# Tuning a minibinder against Immunity protein 51

The starting design is a 93-residue minibinder that lays its strands against the sheet and neighbouring loops of Immunity protein 51 from Chryseolinea. Every structure and effect described here is predicted, and none rests on a binding measurement.

Target sequence: MSLLSSTRYKFSFRPAYGSDKMLIEFITGAEREEFLPDFLDALKSFNPKLESTLDLWMNDEIQVNVNSDLGNFSLSKDIWGFAFAWADENQQCVKKISDLLAHDHRFEAVDHLDKV

Starting design: MKIRVKVRVRATDEDDPDISKEVDMEGDAVPMPNDDDDLKRFYFREIFEFLGETILASITLEYDEDDDSFTVKEIRPNGNLILEVISATKERQ

Predicted complex (target, then binder):
Amino acid sequence: MSLLSSTRYKFSFRPAYGSDKMLIEFITGAEREEFLPDFLDALKSFNPKLESTLDLWMNDEIQVNVNSDLGNFSLSKDIWGFAFAWADENQQCVKKISDLLAHDHRFEAVDHLDKV
Amino acid sequence: MKIRVKVRVRATDEDDPDISKEVDMEGDAVPMPNDDDDLKRFYFREIFEFLGETILASITLEYDEDDDSFTVKEIRPNGNLILEVISATKERQ
Repeated sequence: MSLLSSTRYKFSFRPAYGSDKMLIEFITGAEREEFLPDFLDALKSFNPKLESTLDLWMNDEIQVNVNSDLGNFSLSKDIWGFAFAWADENQQCVKKISDLLAHDHRFEAVDHLDKV
Repeated sequence: MKIRVKVRVRATDEDDPDISKEVDMEGDAVPMPNDDDDLKRFYFREIFEFLGETILASITLEYDEDDDSFTVKEIRPNGNLILEVISATKERQ
């Protein structure tokens, strides 16, 4: 068996603009129809459950609110490749999600900031 | 063809206009699919924080190839906030 690096999605765990609040930005691959299923599958051990979905018709975007054992969080994605995950009231939830994604071989964490 | 942009947005509390914040954001503007085959319209999305909340800025831009410049066509309304695009400029590569 060959362990080829076949990541589909690159993401960054970074602050929102103008803030110390952390979020996850999905940089590549989020426009793929497999993205949302793959994202939820990466979190499956924490029982993610879609609480609500907002369909933003002009831009083929959805925003989902997710309940999970890690906490409640939001994900926005569209067909143009913009996707973000955040949790206004639970920054540890976002951090734990980022850690889980970094251990899933479909996802690759990238650094938006210069290394120190 | 994506175009990298720098966008400055002002958010103002509709109920208290003295409470406002300007945020500089950057990223790739993506051409909008449309029925007119016109690729002059671009879409840009980014997240900033205002008053403890995450705000998703969704901005439609029109690109003028003669001036190498963007005109703001729309910023999606957001609840009780007044959102304004102060500037949108192409970044040099």

The binder's third strand runs through the middle of the site. Its Ile47 and Glu49 make backbone hydrogen bonds with target Tyr17, while binder Val23, Met25 and Phe48 gather against that tyrosine. Binder Tyr43 rests on the target's Trp80 and Phe82, and Ile47 on its Leu23, Phe84 and Trp86. Between them, binder Arg45 forms salt bridges with target Glu61 and Asp78, and binder Glu46 pairs with target Arg14.

Each design mutates the current lead, the best sequence so far, which at first is the starting design.

## The rim near target Asp88

The first design, P31F/T54R, is predicted to be harmless. Binder position 31 only grazes target Trp80 with either side chain. Arg54 keeps the threonine's contact with target Trp86, trades hydrogen bonding to target Asp88 for a salt bridge, and reaches target Lys21. One polar arrangement seems to stand in for another, and the current lead stays.

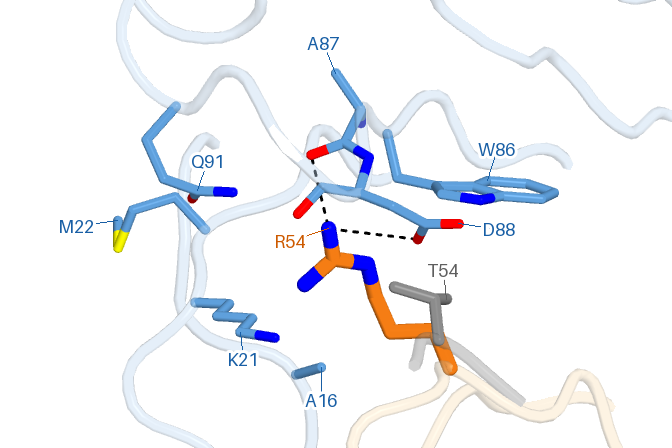
T54R near target Lys21, Trp86 and Asp88, with the old side chain gray, the new one orange and target residues blue. In every panel, a dashed line is a polar contact in that particular model; the text counts only contacts that most of the models share.

## The acidic patch and its aromatic neighbours

With D24Y/R45Q, predicted affinity holds steady. Binder position 24 remains at the fringe of target Tyr17. Gln45 gives up the arginine's salt bridges, but hydrogen-bonds to target Glu61 and lies against Phe82 and Phe84, which may make up for the missing charge. Neither mutation is kept.

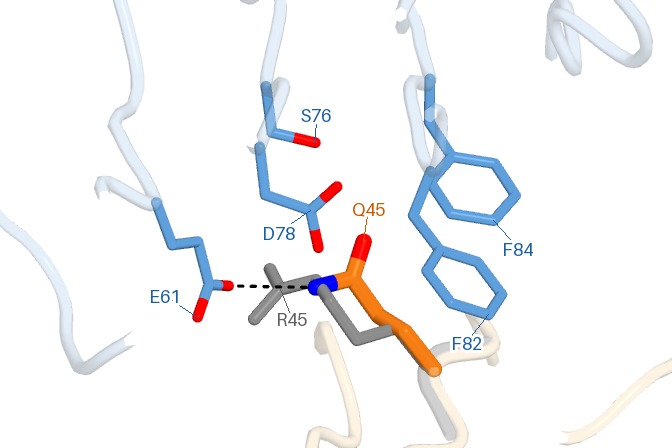
R45Q among target Glu61, Asp78, Phe82 and Phe84.

Y43D/E53Q brings a predicted loss. Binder Asp43 still touches target Trp80, but loses the tyrosine's contact with Phe82 and sets a negative charge beside target Asp78. Repulsion and reduced packing are plausible causes, since binder position 53 hardly meets the target before or after, though the mutations are not tested separately.

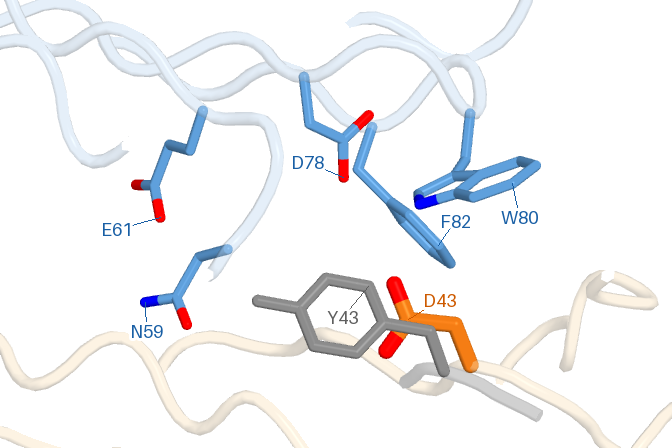
Y43D beside target Asp78, Trp80 and Phe82.

R45K is predicted to be helpful, and this design becomes the current lead. Lysine preserves the salt bridges to target Glu61 and Asp78 and the packing on Phe82, and also reaches Phe84. Elsewhere, binder Met32 meets target Trp80 and binder Ile47 meets target Ala16. Lysine's compact charged tip may fit between the acids and rings more easily than arginine's broad, flat one.

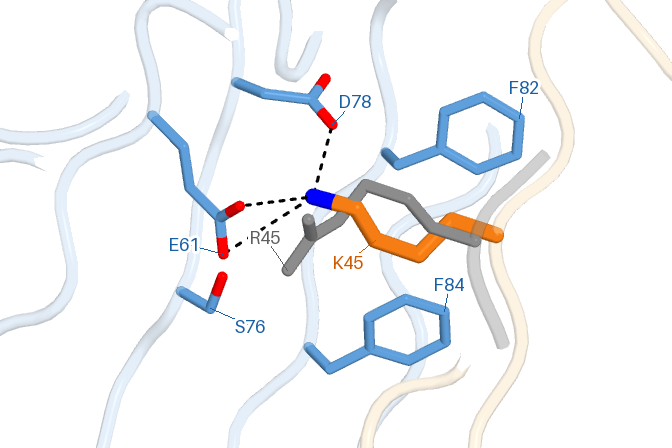
R45K with target Glu61, Asp78, Phe82 and Phe84.

Under Y43V, the modelled interface deteriorates sharply. In the current lead, binder Tyr43 lies against target Asn59, Trp80 and Phe82; with valine, the binder cannot be placed reliably at all. There are no new contacts to interpret, but a short side chain that branches at its beta carbon, right beside the backbone, may fit this surface poorly.

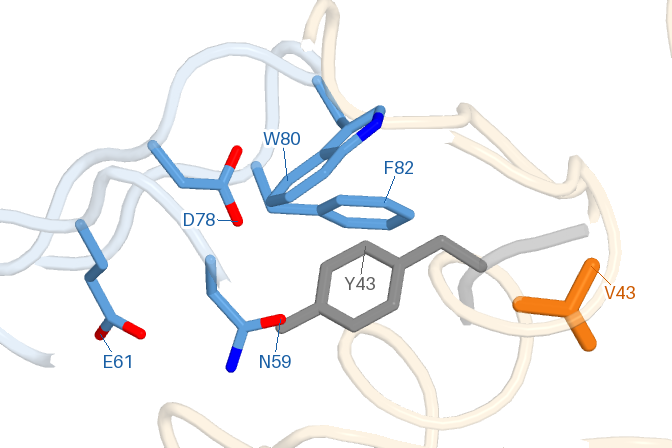
Y43V laid onto the earlier design's pose, near target Asn59, Trp80 and Phe82.

Y43L/E46D leaves predicted affinity about where it was, and the current lead stands. Binder Leu43 still covers target Trp80 and Phe82, so an aromatic ring appears dispensable here. Binder Asp46, though shorter than glutamate, retains the salt bridge to target Arg14 and the contact with Tyr17.

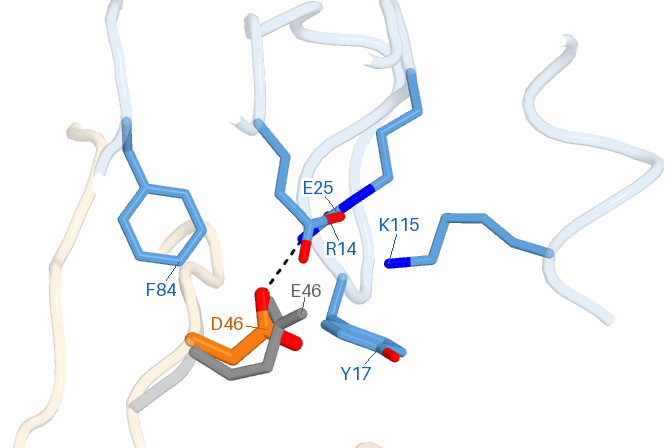
E46D near target Arg14, Tyr17 and Glu25.

For K45Y/R76V, predicted affinity falls steeply. Binder Tyr45 keeps the packing on target Phe82 and Phe84 and hydrogen-bonds to target Ser76, but the salt bridges to Glu61 and Asp78 disappear. Replacing the binder's Arg76 with valine removes its bridge to Glu61 too. Leaving the acidic patch without these positive partners probably hurts, although each mutation's share is unknown.

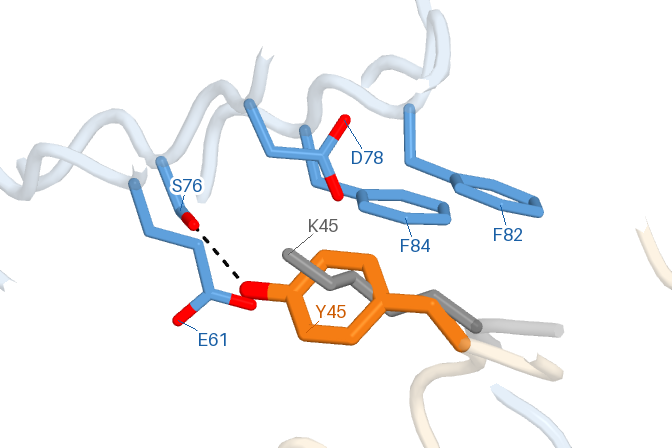
K45Y among target Glu61, Ser76, Asp78, Phe82 and Phe84.

## The hydrophobic centre and the second strand

I47F is predicted to be harmful. Like isoleucine, binder Phe47 bonds to the backbone of target Tyr17 and contacts Leu23, Phe84 and Trp86. It no longer touches target Ala16, and binder Thr54 loses its packing against Trp86. A rigid ring may be awkward in this space, even though its hydrophobic character suits the surroundings.

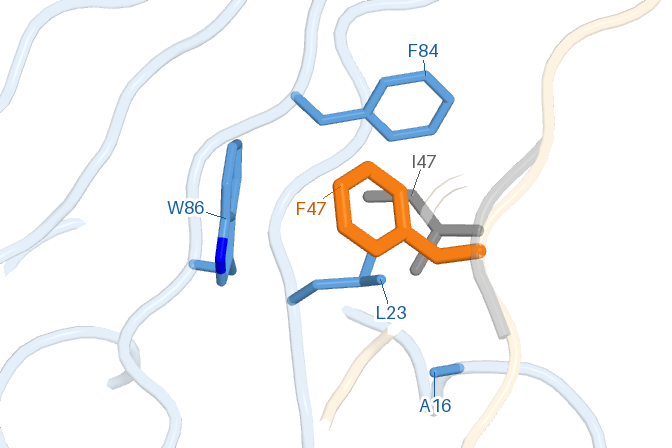
I47F against target Ala16, Leu23, Phe84 and Trp86.

D24E makes no appreciable difference to the modelled interface. Either acid at this binder position only skims target Tyr17, so the extra length appears to have little to act on.

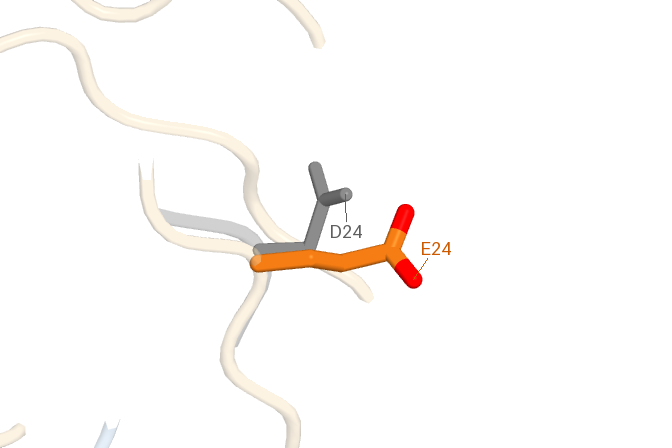
D24E, with no target residue close enough to be drawn.

## Charges along the third strand

K45E produces a large predicted loss. The binder adopts a different pose, in which Glu45 pairs with target Arg14 and contacts Ala16 and Tyr17. The likely reason is that target Glu61 and Asp78, which attract the lysine, repel a glutamate in its place.

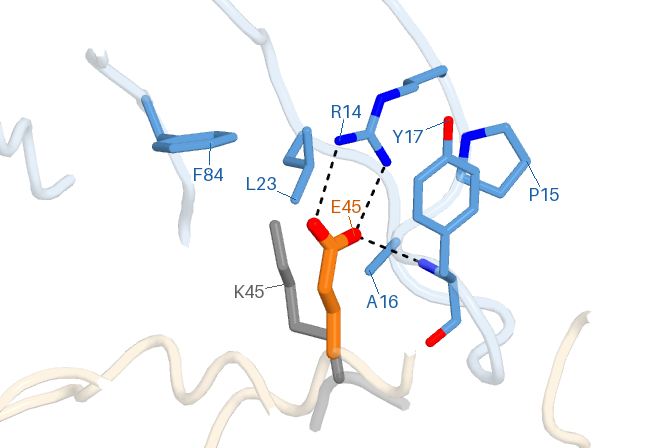
K45E with the old binder laid onto the new pose, near target Arg14, Ala16 and Tyr17.

With R4E/K45R, predicted affinity decreases. Binder position 4 has no lasting contact with the target in either form, while Arg45 keeps the bridges to target Glu61 and Asp78 but misses Phe84. This agrees with the earlier preference for lysine, although a contribution from R4E cannot be excluded.

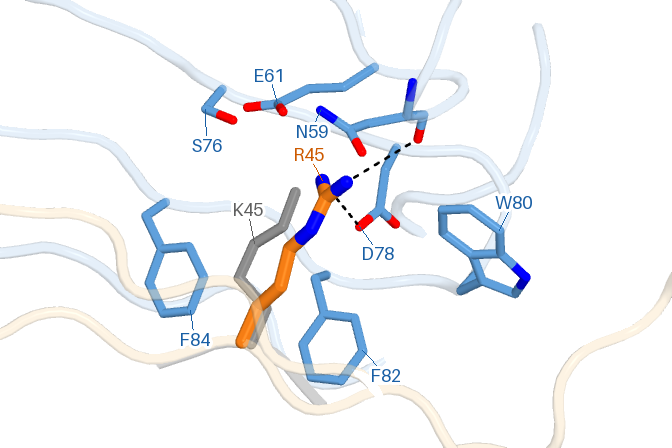
K45R beside target Glu61, Asp78, Phe82 and Phe84.

E46Q is predicted to be harmless, and is not carried forward. Binder Glu46 sits between opposite charges, attracted by target Arg14 but close to target Glu25. Glutamine hydrogen-bonds to Arg14 and rests on target Tyr17 and Phe84, so relief from repulsion may offset the lost salt bridge.

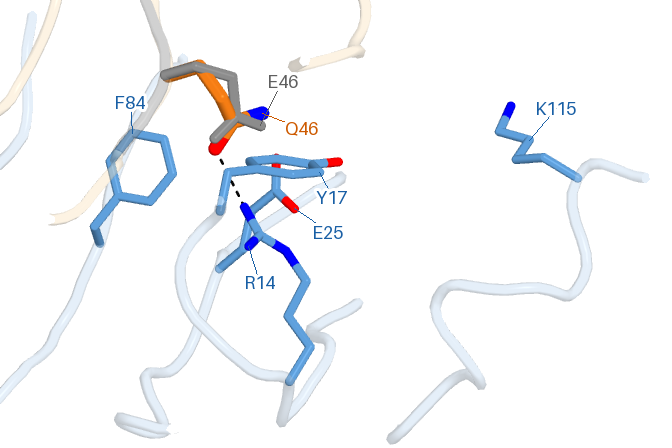
E46Q with target Arg14, Tyr17, Glu25 and Phe84.

At the same position, E46K makes the modelled interface deteriorate. Lysine gains a salt bridge to target Glu25 but gives up the link to target Arg14, and binder Arg76 parts from target Glu61. Glutamate, aspartate and glutamine all engage Arg14 and fare alike, which suggests that it is the more valuable partner.

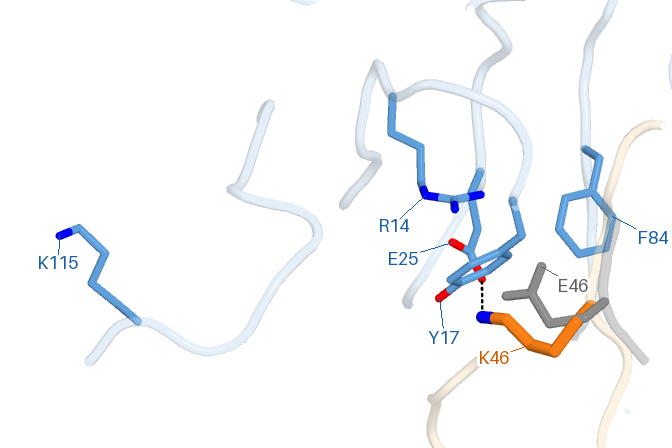
E46K near target Arg14, Tyr17 and Glu25.

Y43K yields neither a predicted gain nor a loss, so tyrosine stays. Binder Lys43 still lies on target Trp80 and Phe82, presumably using the hydrocarbon stretch of its side chain. As with leucine, nonpolar reach seems able to substitute for the ring.

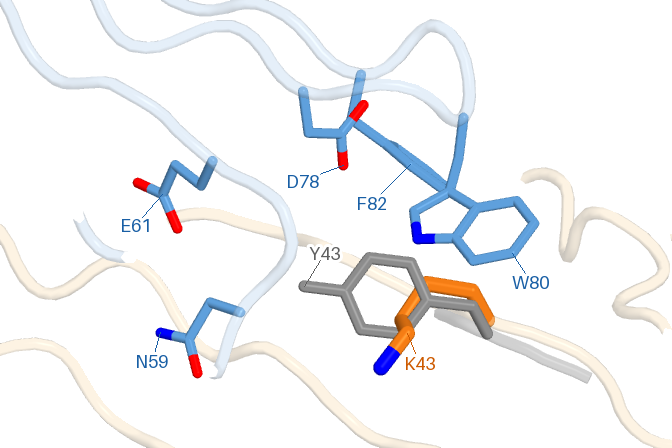
Y43K beside target Asp78, Trp80 and Phe82.

## Across the target's aromatic face

With I47M/E53Q, predicted affinity rises, and both mutations join Lys45 in the current lead. Binder Met47 retains the backbone bond to target Tyr17 and the packing on Leu23, Phe84 and Trp86, while binder Gln53 only brushes target Asp88. Flexible methionine may settle more comfortably here, but neither mutation is tested alone. The contacts do not explain the gain: some even disappear, including binder Tyr43 with target Phe82 and binder Lys45 with target Phe84.

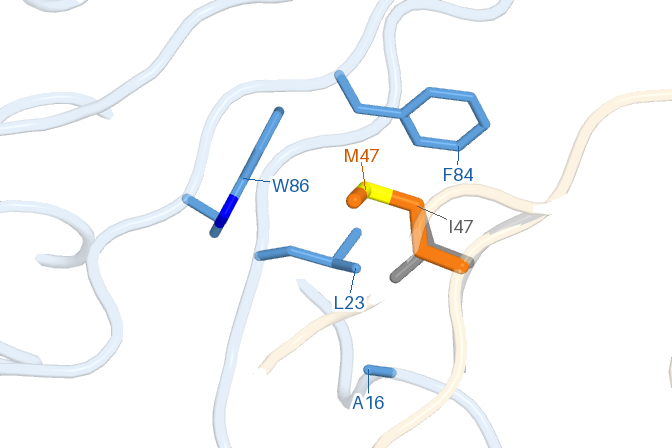
I47M against target Ala16, Leu23, Phe84 and Trp86.

Y43I is predicted to be very harmful. Where binder Tyr43 rests on target Trp80, the isoleucine variant finds no dependable binding arrangement. Its isomer leucine was tolerated in an earlier design, whereas valine, which shares its beta branch, was not. That points to side-chain shape near the backbone, even though beta-branched residues usually suit strands.

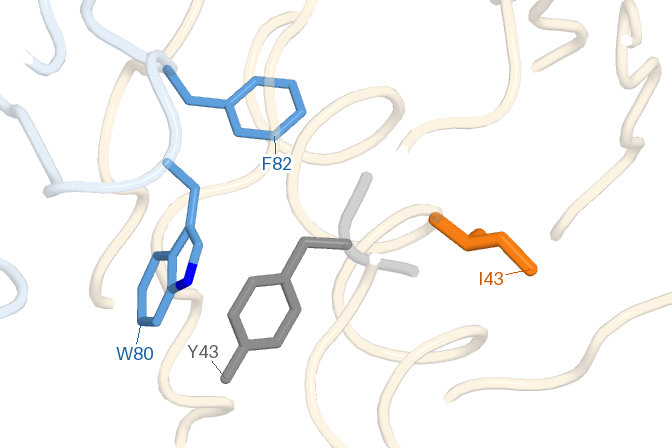
Y43I laid onto the earlier design's pose, beside target Trp80 and Phe82.

## Around target Tyr17

After D24R, predicted affinity is essentially unchanged. Arginine, like aspartate, makes only glancing contact with target Tyr17. Acidic, aromatic and basic residues have now all been tolerated at binder position 24, as expected for a side chain largely outside the interface.

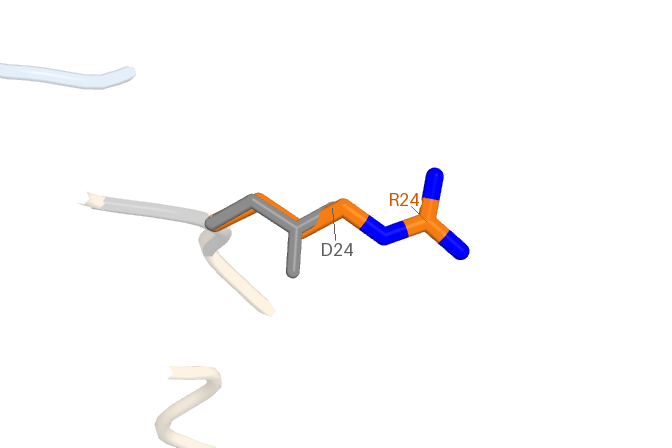
D24R, with no target residue near enough to appear.

E26Y/R76H is predicted to be harmless, and the current lead remains. Binder Tyr26 keeps the backbone hydrogen bond to target Tyr17 and adds packing against that residue and target Lys115 and Val116. Binder His76 loses the arginine's salt bridge to target Glu61. The effects may cancel, or both may simply be small.

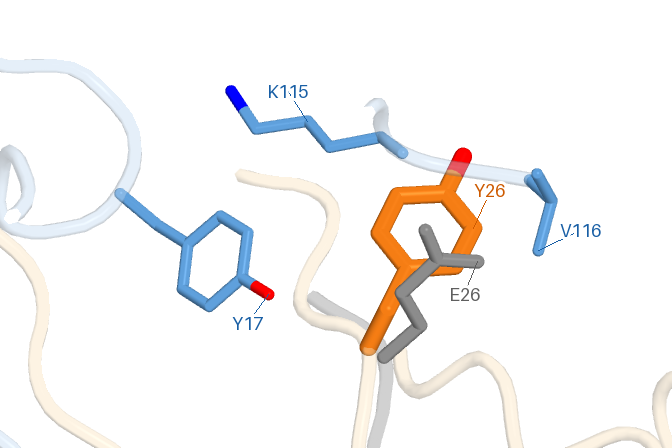
E26Y with target Tyr17, Lys115 and Val116.

For M25F/S58K, predicted affinity decreases greatly. Binder Phe25 contacts target Tyr17 as methionine did, and binder Lys58 just reaches target Trp57, where serine had no stable contact. Binder Arg76 loses its bridge to target Glu61, but other designs shed that bridge without harm. The contacts do not account for so large a drop, and neither mutation can be singled out.

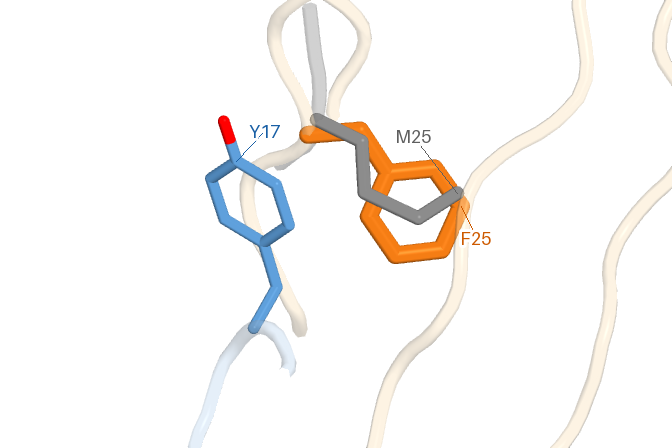
M25F next to target Tyr17.

## The whole interface

The best design overall carries R45K/I47M/E53Q. It shows a large predicted gain over the start, and its interface is modelled with confidence.

Final design: MKIRVKVRVRATDEDDPDISKEVDMEGDAVPMPNDDDDLKRFYFKEMFEFLGQTILASITLEYDEDDDSFTVKEIRPNGNLILEVISATKERQ

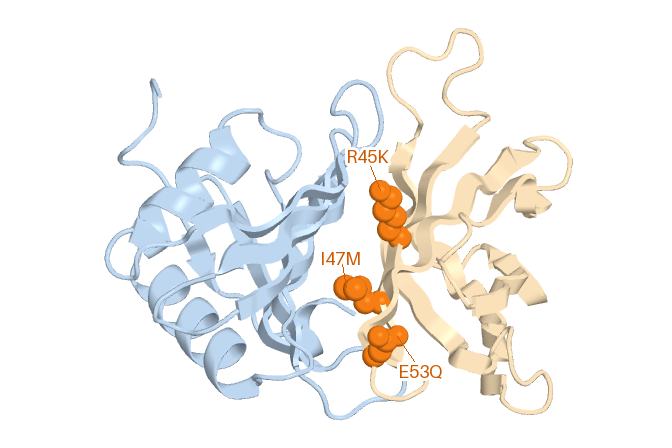
The final complex, with the target pale blue, the binder pale orange and the side chains that differ from the start as orange spheres.

The predictions favor a binder that holds target Tyr17 through backbone hydrogen bonds from positions 26, 47 and 49, with Val23, Met25 and Phe48 packed around it. Binder position 47 also covers target Leu23, Phe84 and Trp86, where a nonaromatic hydrophobic side chain is preferred: methionine, in company with Gln53, does best, and phenylalanine does worse than isoleucine.

At binder position 45, the favored residue is lysine, facing target Glu61 and Asp78. Position 46 does well with an acid or amide that engages target Arg14. Position 43 needs to lie against target Trp80, as tyrosine, leucine and lysine all can, while position 24 is free to vary.

On the binder, the predictions argue against valine or isoleucine at 43, glutamate at 45 and lysine at 46. Paired mutations also caution against aspartate at 43, against M25F/S58K, and against removing the positive charges at 45 and 76 together.